# Fitting a nanobody to a DUF2958 protein

A tryptophan sits on a strand of the DUF2958 domain-containing protein from Brucella anthropi, offering a binder both a broad ring and a hydrogen-bond donor. The site around it mixes leucines, aromatic residues and glutamates. All structures and effects described here came from computer predictions, not from experiments.

Target sequence: MLLTPQQRLKLAENNRNCEADHPPVVKLFVPNTKAMWLLKDMLPDGDMCFGLCDLGLGEPELGYVSLKELEQLLIFNLWRVERDDSFQTDLPLSKWTAAARIAGSIIDPE

Starting nanobody: QVQLQESGGGLVQAGGSLRLSCAASGTNIRYYRMGWYRQAPGKEREFVATINYEGTTFYADSVKGRFTISRDNAKNTVYLQMNSLKPEDTAVYYCAVERRGLPGEDYWGQGTQVTVSS

A model of the two together, with the target as the first chain:
């Protein structure tokens, strides 16, 4: 289970006002890679999430990603997507996005 | 499995118009960047147009002002309206879906031939 019940609830709550510039709720990553996702909200289907996606290729961008596909992802037949349980932020997703576009990767804006 | 099927190609006189369609199955295109690319004989495949999940479009300079990419999410289909066609637009046109939130290769259609006669 990639998300906690509290994270799923918060992502769904954010989607009810999806135009607001909510902070990302959860950070996902793949160990030993630069791949990272900051998820802001989740559609009513309980699967499609919106957030800042960084595949480690210098082009972080906003977009949709399926939780089911993230759970099935296996990099180099070795590494899976994991949750960063220490991630917490009050900064809106737009601040994270702006900093990432300048840096070419997701970085803490502050 | 993701499948893309292009249609709408054919033979047209210079100055004419064609509308290409790309019907997708096995994925919901509303979430992804969709693109059109083309390849003329003896040349590398080149970018033509993209449309992202918000509907924002981007075009190659050679087609800007003449071609319009659009999408119909309800039909899971992307379109390329090609106006003021020139002989240099002759190519096989390919549709692609770019799932930018996941690592891996893009998905491509088989292509549809567009031939513009002078």
């Amino acid at each position: 289970m990639l998300l906690t019940p509290q994270q799923r609830l918060k992502l769904a709550e954010n989607n009810r006002n999806c135009e607001a510039d909510h902070p990302p709720v959860v950070k996902l990553f793949v160990p030993n890679t630069k791949a990272m996702w900051l998820l802001k909200d989740m559609l009513p289907d309980g699967d499609m999430c919106f957030g800042l996606c960084d595949l480690g290729l210098g082009e972080p961008e906003l977009g949709y990603v399926s939780l089911k596909e993230l759970e099935q992802l296996l990099i180099f037949n070795l590494w899976r997507v994991e949750r960063d349980d220490s991630f917490q932020t009050d900064l809106p997703l737009s601040k994270w996005t702006a900093a990432a576009r300048i840096a070419g990767s997701i970085i803490d804006p502050e | 499995q993701v499948q893309l099927q292009e249609s709408g190609g054919g033979l047209v006189q210079a100055g004419g118009s064609l509308r290409l369609s790309c019907a997708a199955s096995g994925t919901n295109i509303r979430y992804y960047r969709m693109g059109w690319y083309r390849q003329a004989p003896g040349k590398e495949r080149e970018f033509v147009a993209t449309i992202n999940y918000e509907g924002t479009t981007f075009y190659a300079d050679s087609v800007k002002g003449r071609f319009t990419i659009s999408r119909d999410n309800a039909k899971n289909t992307v379109y390329l309206q090609m106006n003021s066609l020139k002989p240099e637009d002759t190519a096989v046109y390919y549709c692609a879906v770019e799932r930018r939130g996941l690592p891996g290769e893009d998905y491509w259609g088989q292509g549809t031939q567009v031939t513009v006669s002078s």

Residues are numbered sequentially along each chain, not by an antibody scheme.

## The CDR loops and the target's strands

The first mutant changed the binder's Tyr31 to Ile in CDR1, Tyr53 to Phe in CDR2, and Gly101 to Trp and Leu102 to Lys in CDR3. Against the starting design, it lost heavily on predicted affinity. The tyrosines had both rested on the target's Tyr64, Gly101 had made a backbone hydrogen bond to the target's Trp37, and Leu102 had lain against the target's Val65, Glu69 and Leu70. The mutant could not be placed reliably, and no single mutation could be blamed.

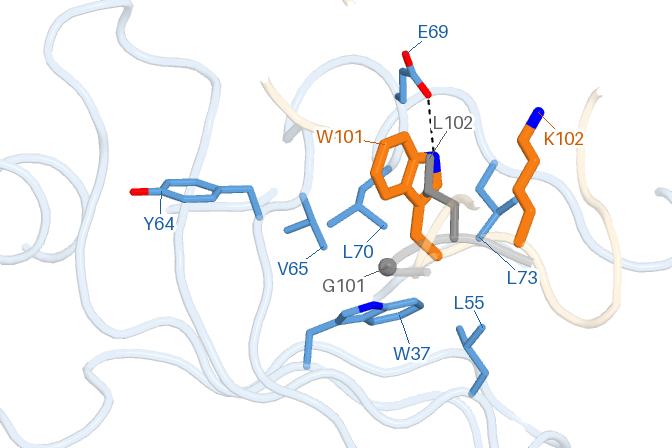
Gly101 to Trp and Leu102 to Lys near the target's Trp37, Val65 and Glu69, with old side chains gray, new ones orange and target residues blue. Only one of the repeated predictions is pictured each time, with dashes for its possible hydrogen bonds; a bond that most other predictions lack is treated as absent in the text.

Changing only the binder's Tyr31 to Leu left predicted affinity about the same. Leucine covered the same target residues, Leu43, Met48 and Tyr64, suggesting that hydrophobic bulk mattered here more than the ring or its hydroxyl. Tyr31 was kept.

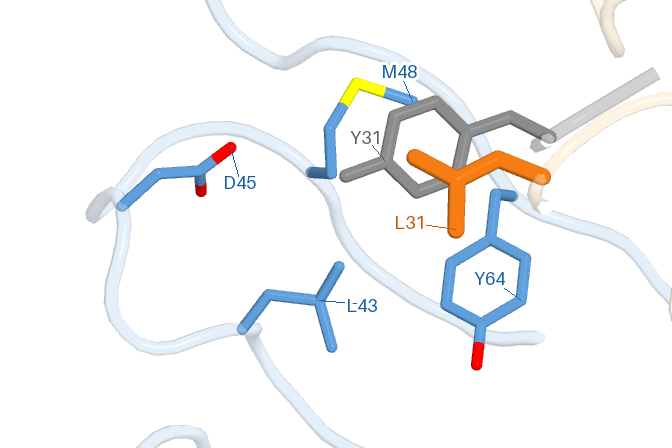
Tyr31 to Leu beside the target's Leu43, Met48 and Tyr64.

Another mutant combined Tyr53 to Ile and Glu54 to Asp in CDR2 with Arg99 to Asn and Pro103 to Trp in CDR3. These mutations would probably improve binding, and all were carried into the new best design so far. Pro103 had touched the target's Leu73, whereas tryptophan spread across Ala35, Trp37, Leu55, Leu73 and Ile75 and hydrogen-bonded to the backbone of Leu55.

The binder's Ile53 retained the tyrosine's contacts with the target's Phe50, Gly63 and Tyr64. Unlike the unengaged Glu54, Asp54 met the target's Leu62 and formed a salt bridge with its Arg101, though close to the like charge of its Glu61. Asn99 gave up a salt bridge to the target's Glu69. The binder's Arg33 also gained one to the target's Glu59. This mutant alone could not apportion the credit.

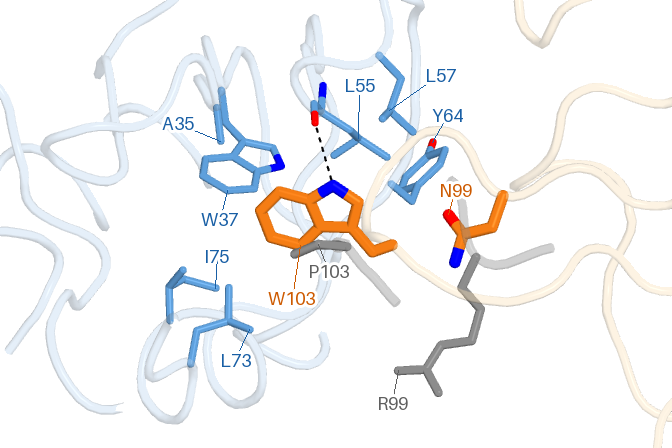
Pro103 to Trp and Arg99 to Asn, with the target's Trp37, Leu55, Tyr64 and Leu73.

The binder with Gly101 to Arg was expected to bind far less avidly than the best design so far. Glycine had held its backbone against the target's Trp37, while the mutant had no dependable pose. A long, charged side chain probably could not fit so close to the target.

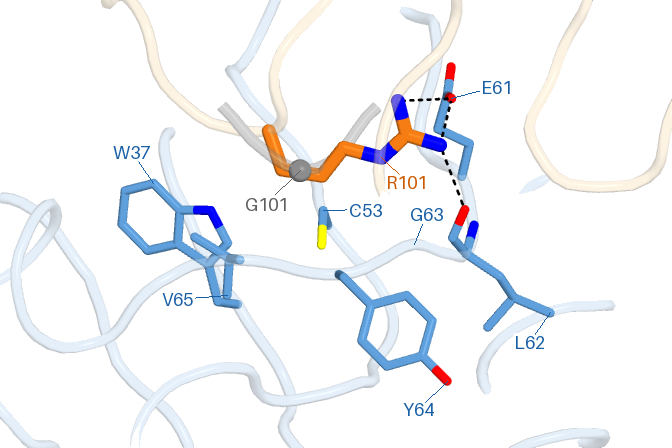
Gly101 to Arg among the target's Trp37, Cys53, Glu61 and Val65.

With Asn52 to Tyr in CDR2, the binder showed a large loss of predicted affinity. Asparagine had nestled against the target's Glu61, and the mutant's placement was uncertain. The ring may have been too bulky for that spot.

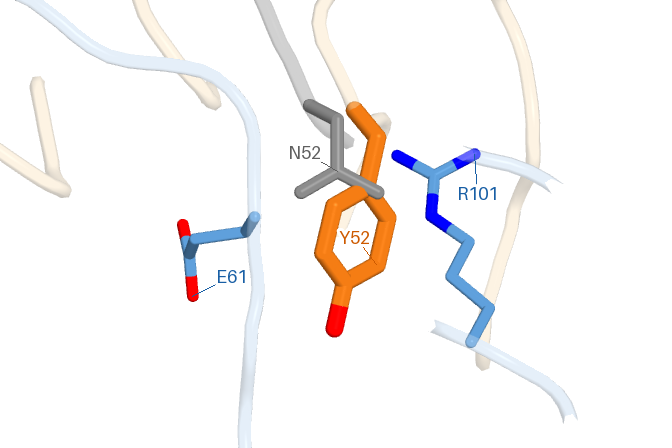
Asn52 to Tyr near the target's Glu61 and Arg101.

A mutant carrying Ile53 to Tyr, Asn99 to Glu, Gly101 to Ala and Trp103 to Leu fell far behind the best design so far on predicted affinity. No trustworthy complex emerged. Leucine offered less surface than the binder's Trp103, and Glu99 may have repelled the target's Glu69, but neither explanation was isolated.

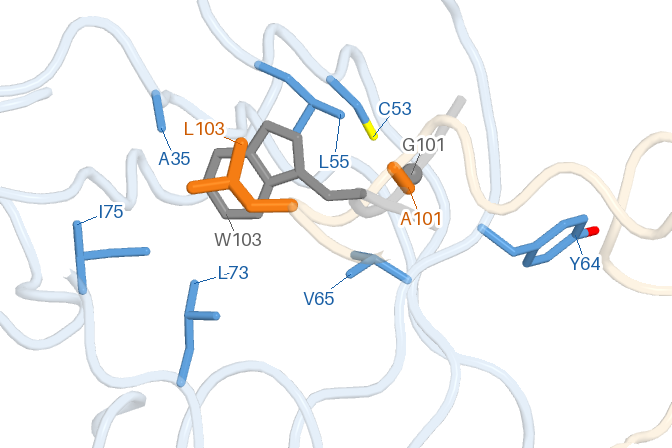
Trp103 to Leu and Gly101 to Ala, with the target's Cys53, Leu55, Val65 and Leu73.

## The margins of the interface

Predicted affinity after changing the binder's Tyr31 to Asp was greatly reduced. Tyrosine had covered the target's Leu43 and Tyr64, and the mutant found no convincing pose. Since leucine had been tolerated, the likely problem was a short, charged group on a hydrophobic patch.

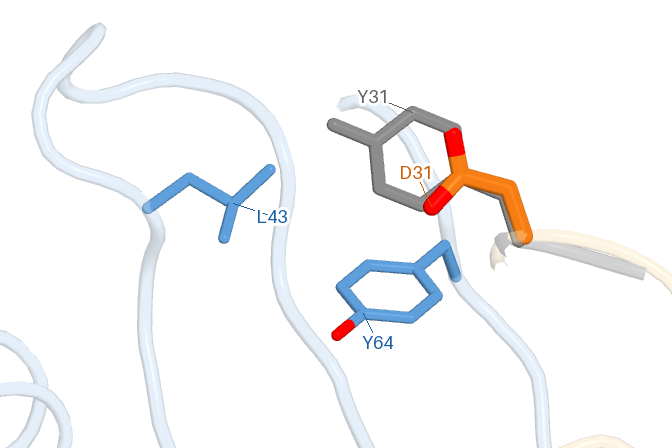
Tyr31 to Asp by the target's Leu43 and Tyr64, with the mutant laid onto the earlier design's pose.

Changing Glu105 to Gly in CDR3 would probably improve binding, and this mutant became the best design so far. Neither residue touched the target consistently, so the contacts did not explain the gain. Removing a negative charge from a loop facing an acidic site, or freeing its backbone, might have helped.

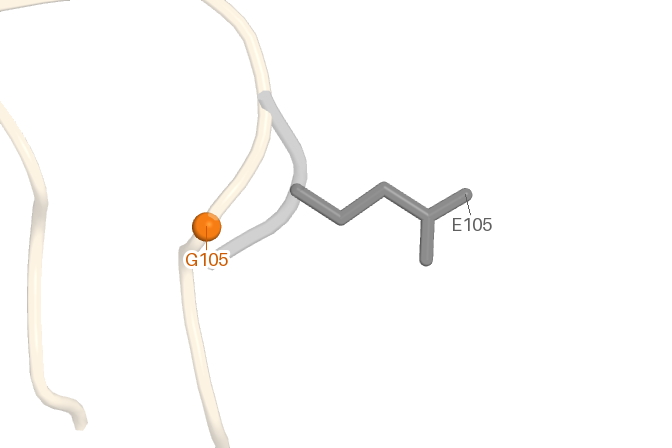
Glu105 to Gly, with the old binder laid onto the new pose and no target residue close enough to draw.

The binder with Thr56 to Ser in CDR2 was expected to bind about as avidly as the best design so far. Serine kept the hydrogen bond to the target's Arg101 but lost threonine's packing against it, and the binder's Asn52 lost a hydrogen bond to the target's Glu61. The methyl group seemed dispensable, though Thr56 stayed.

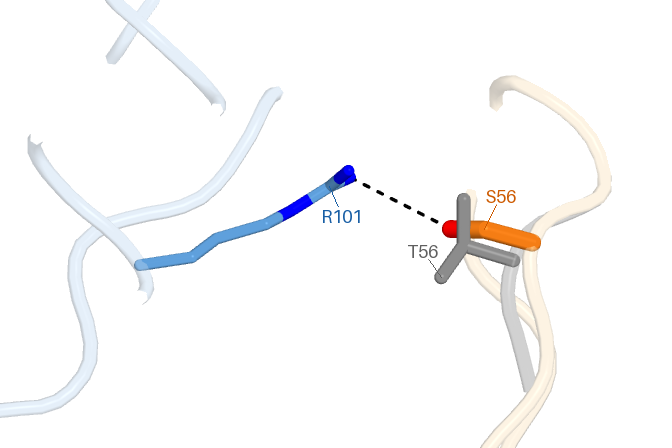
Thr56 to Ser beside the target's Arg101.

## CDR3 and the flank of CDR2

The binder carrying Asp54 to Glu, Asn99 to Arg, Gly101 to Ala and Trp103 to Pro showed a steep drop in predicted affinity. Arg99 regained its salt bridge to the target's Glu69. Ala101 kept the backbone bond to the target's Trp37 and touched its Cys53 and Val65, so a methyl group could apparently fit. However, Glu54 only grazed the target's Arg101, and Pro103 lost the target's Ala35, Trp37 and the bond to Leu55. The added contacts evidently did not make up for the losses.

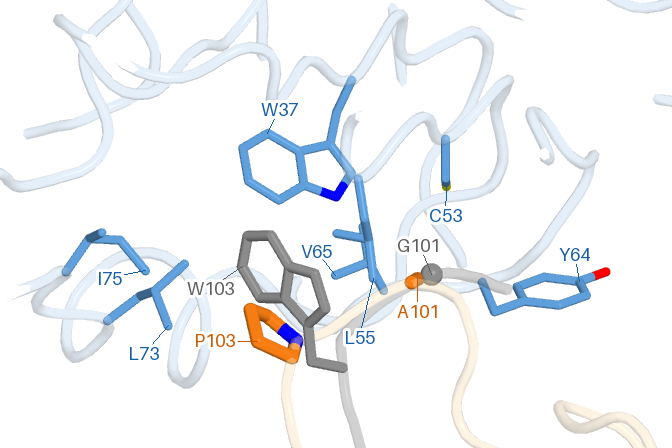
Trp103 to Pro and Gly101 to Ala, with the target's Trp37, Cys53, Leu55 and Val65.

The Phe58 to Asn mutant, altered in CDR2, beat the best design so far on predicted affinity and replaced it. Neither side chain made a lasting contact with the target, so the interface offered no explanation.

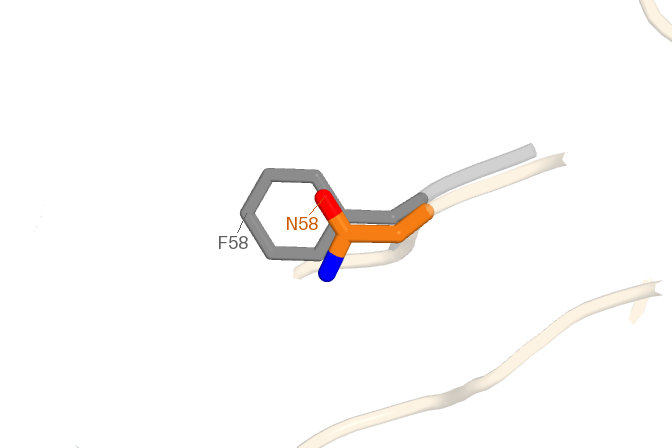
Phe58 to Asn, with no target residue near enough to draw.

## Around the target's Tyr64 and Glu69

After the binder's Tyr31 was changed to Phe, Arg33 to Lys, Ile53 to Thr and Leu102 to Met, predicted affinity was much lower. Phe31 and Met102 still lay against the target. Lys33, though, lost the salt bridge to the target's Glu59, and Thr53 no longer covered its Phe50, Gly63 and Tyr64. These two were the likelier culprits, although neither was tested alone.

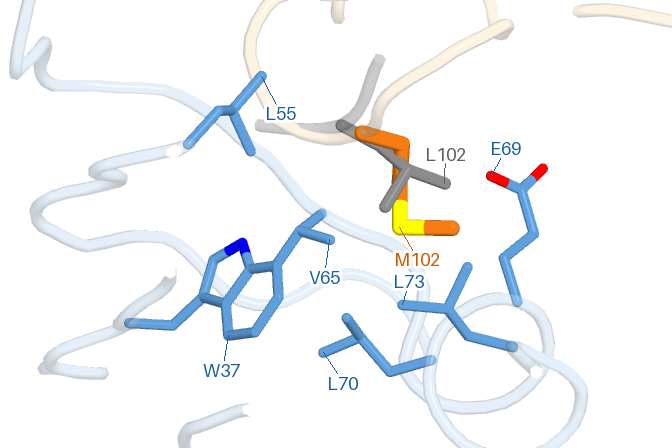
Leu102 to Met near the target's Glu69, Leu70 and Leu73.

Combining Tyr31 to Arg, Ile53 to Phe, Asp54 to Glu and Leu102 to Arg would probably compromise binding severely. The pose shifted. Arg31 and Arg102 formed salt bridges to the target's Asp41 and Glu69, respectively, and Glu54 kept the one to its Arg101. Meanwhile, Phe53 left the target's Gly63 and Tyr64, and the binder's Arg33 and Arg100 both lost their salt bridges to the target's Glu59. New charge pairs seemed a poor exchange for the original fit.

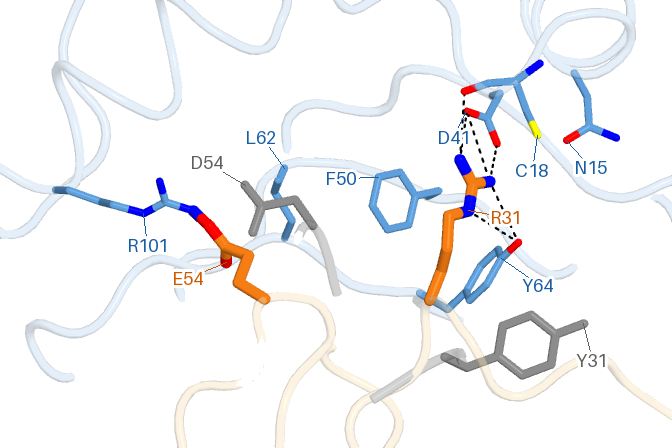
Tyr31 to Arg and Asp54 to Glu, with the target's Cys18, Asp41, Tyr64 and Arg101.

## Around the target's Trp37 and Glu61

The binder with Trp103 to Pro alone was expected to bind far less avidly than the best design so far. Tryptophan had spanned the target's Ala35, Trp37, Leu55 and Ile75, while proline reached just Leu55 and could not donate the hydrogen bond to its backbone. This isolated the tryptophan's importance and suggested that it had contributed to the earlier gain.

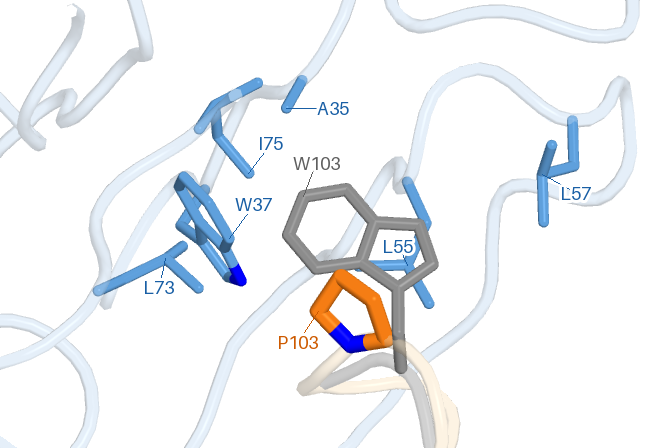
Trp103 to Pro against the target's Ala35, Trp37, Leu55 and Ile75.

Asn52 to Tyr, now made in the updated binder, gave a large loss of predicted affinity. Tyrosine touched the target's Glu61 without asparagine's hydrogen bond. The binder's Arg100 gained a salt bridge to that glutamate, but its Asp54 left the target's Leu62 and its Thr56 lost the bond to the target's Arg101. The ring probably displaced neighboring parts of CDR2.

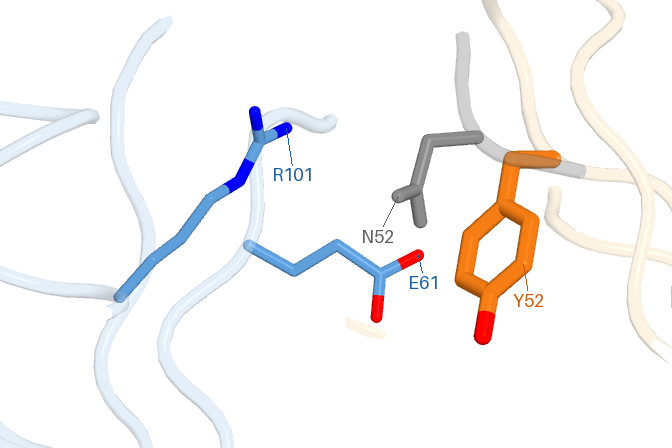
Asn52 to Tyr beside the target's Glu61 and Arg101.

A mutant with Ile53 to Val, Asp54 to Ala, Arg100 to Leu and Leu102 to Lys lost to the best design so far by a wide margin in predicted affinity. Val53 and Lys102 only brushed the target, and Ala54 lost the salt bridge to the target's Arg101. Leu100 gave up the target's Glu59 and took over the backbone bond to its Trp37 from the binder's Gly101, hinting that CDR3 had slipped. The damage could not be assigned to one mutation.

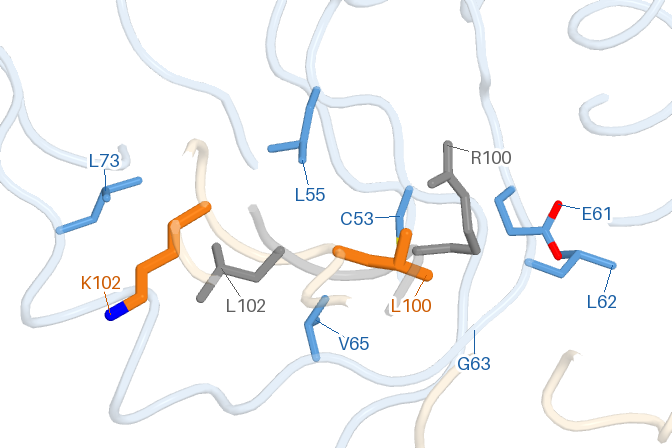
Arg100 to Leu and Leu102 to Lys, with the target's Cys53, Leu55, Glu61 and Leu73.

Predicted affinity after changing the binder's Asn52 to Asp was sharply reduced. Asparagine's amide could donate a hydrogen bond to the target's Glu61, whereas aspartate made no stable contact and was probably repelled. The binder's Arg33 also lost its salt bridge to the target's Glu59. With the tyrosine results, this suggested a need for a compact, neutral donor.

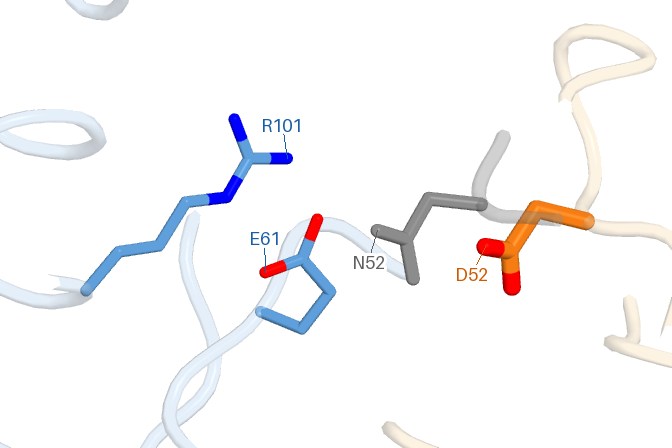
Asn52 to Asp near the target's Glu61 and Arg101.

## The whole interface

The best design overall carried Tyr53 to Ile, Glu54 to Asp, Phe58 to Asn, Arg99 to Asn, Pro103 to Trp and Glu105 to Gly. It was predicted to bind far better than the starting nanobody, with a confidently modelled interface.

Final nanobody: QVQLQESGGGLVQAGGSLRLSCAASGTNIRYYRMGWYRQAPGKEREFVATINIDGTTNYADSVKGRFTISRDNAKNTVYLQMNSLKPEDTAVYYCAVENRGLWGGDYWGQGTQVTVSS

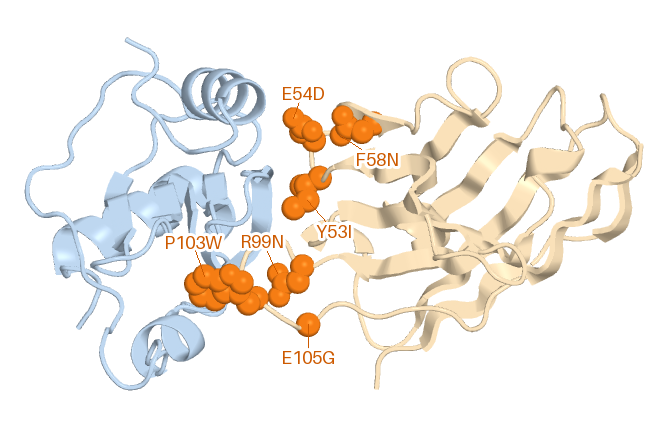
The final complex, with the target pale blue, the binder pale orange and side chains that differ from the start as orange spheres.

The predictions favored a tryptophan at binder position 103, covering the hydrophobic surface around the target's Trp37 and Leu55, and a glycine at 101, whose backbone bonded to that target tryptophan. They also favored a small, neutral hydrogen-bond donor at 52 facing the target's Glu61, and a sizeable hydrophobic residue at 31. Threonine or serine served at 56, and glycine at 105 and asparagine at 58 helped without steady contacts.

Evidence from combined mutations, which was less certain, supported arginines at binder positions 33 and 100 for the target's Glu59, aspartate at 54 for its Arg101, isoleucine at 53 and leucine at 102. The predictions argued against a bulky side chain at 52 or 101, an acidic one at 31 or 52, and a return to proline at 103.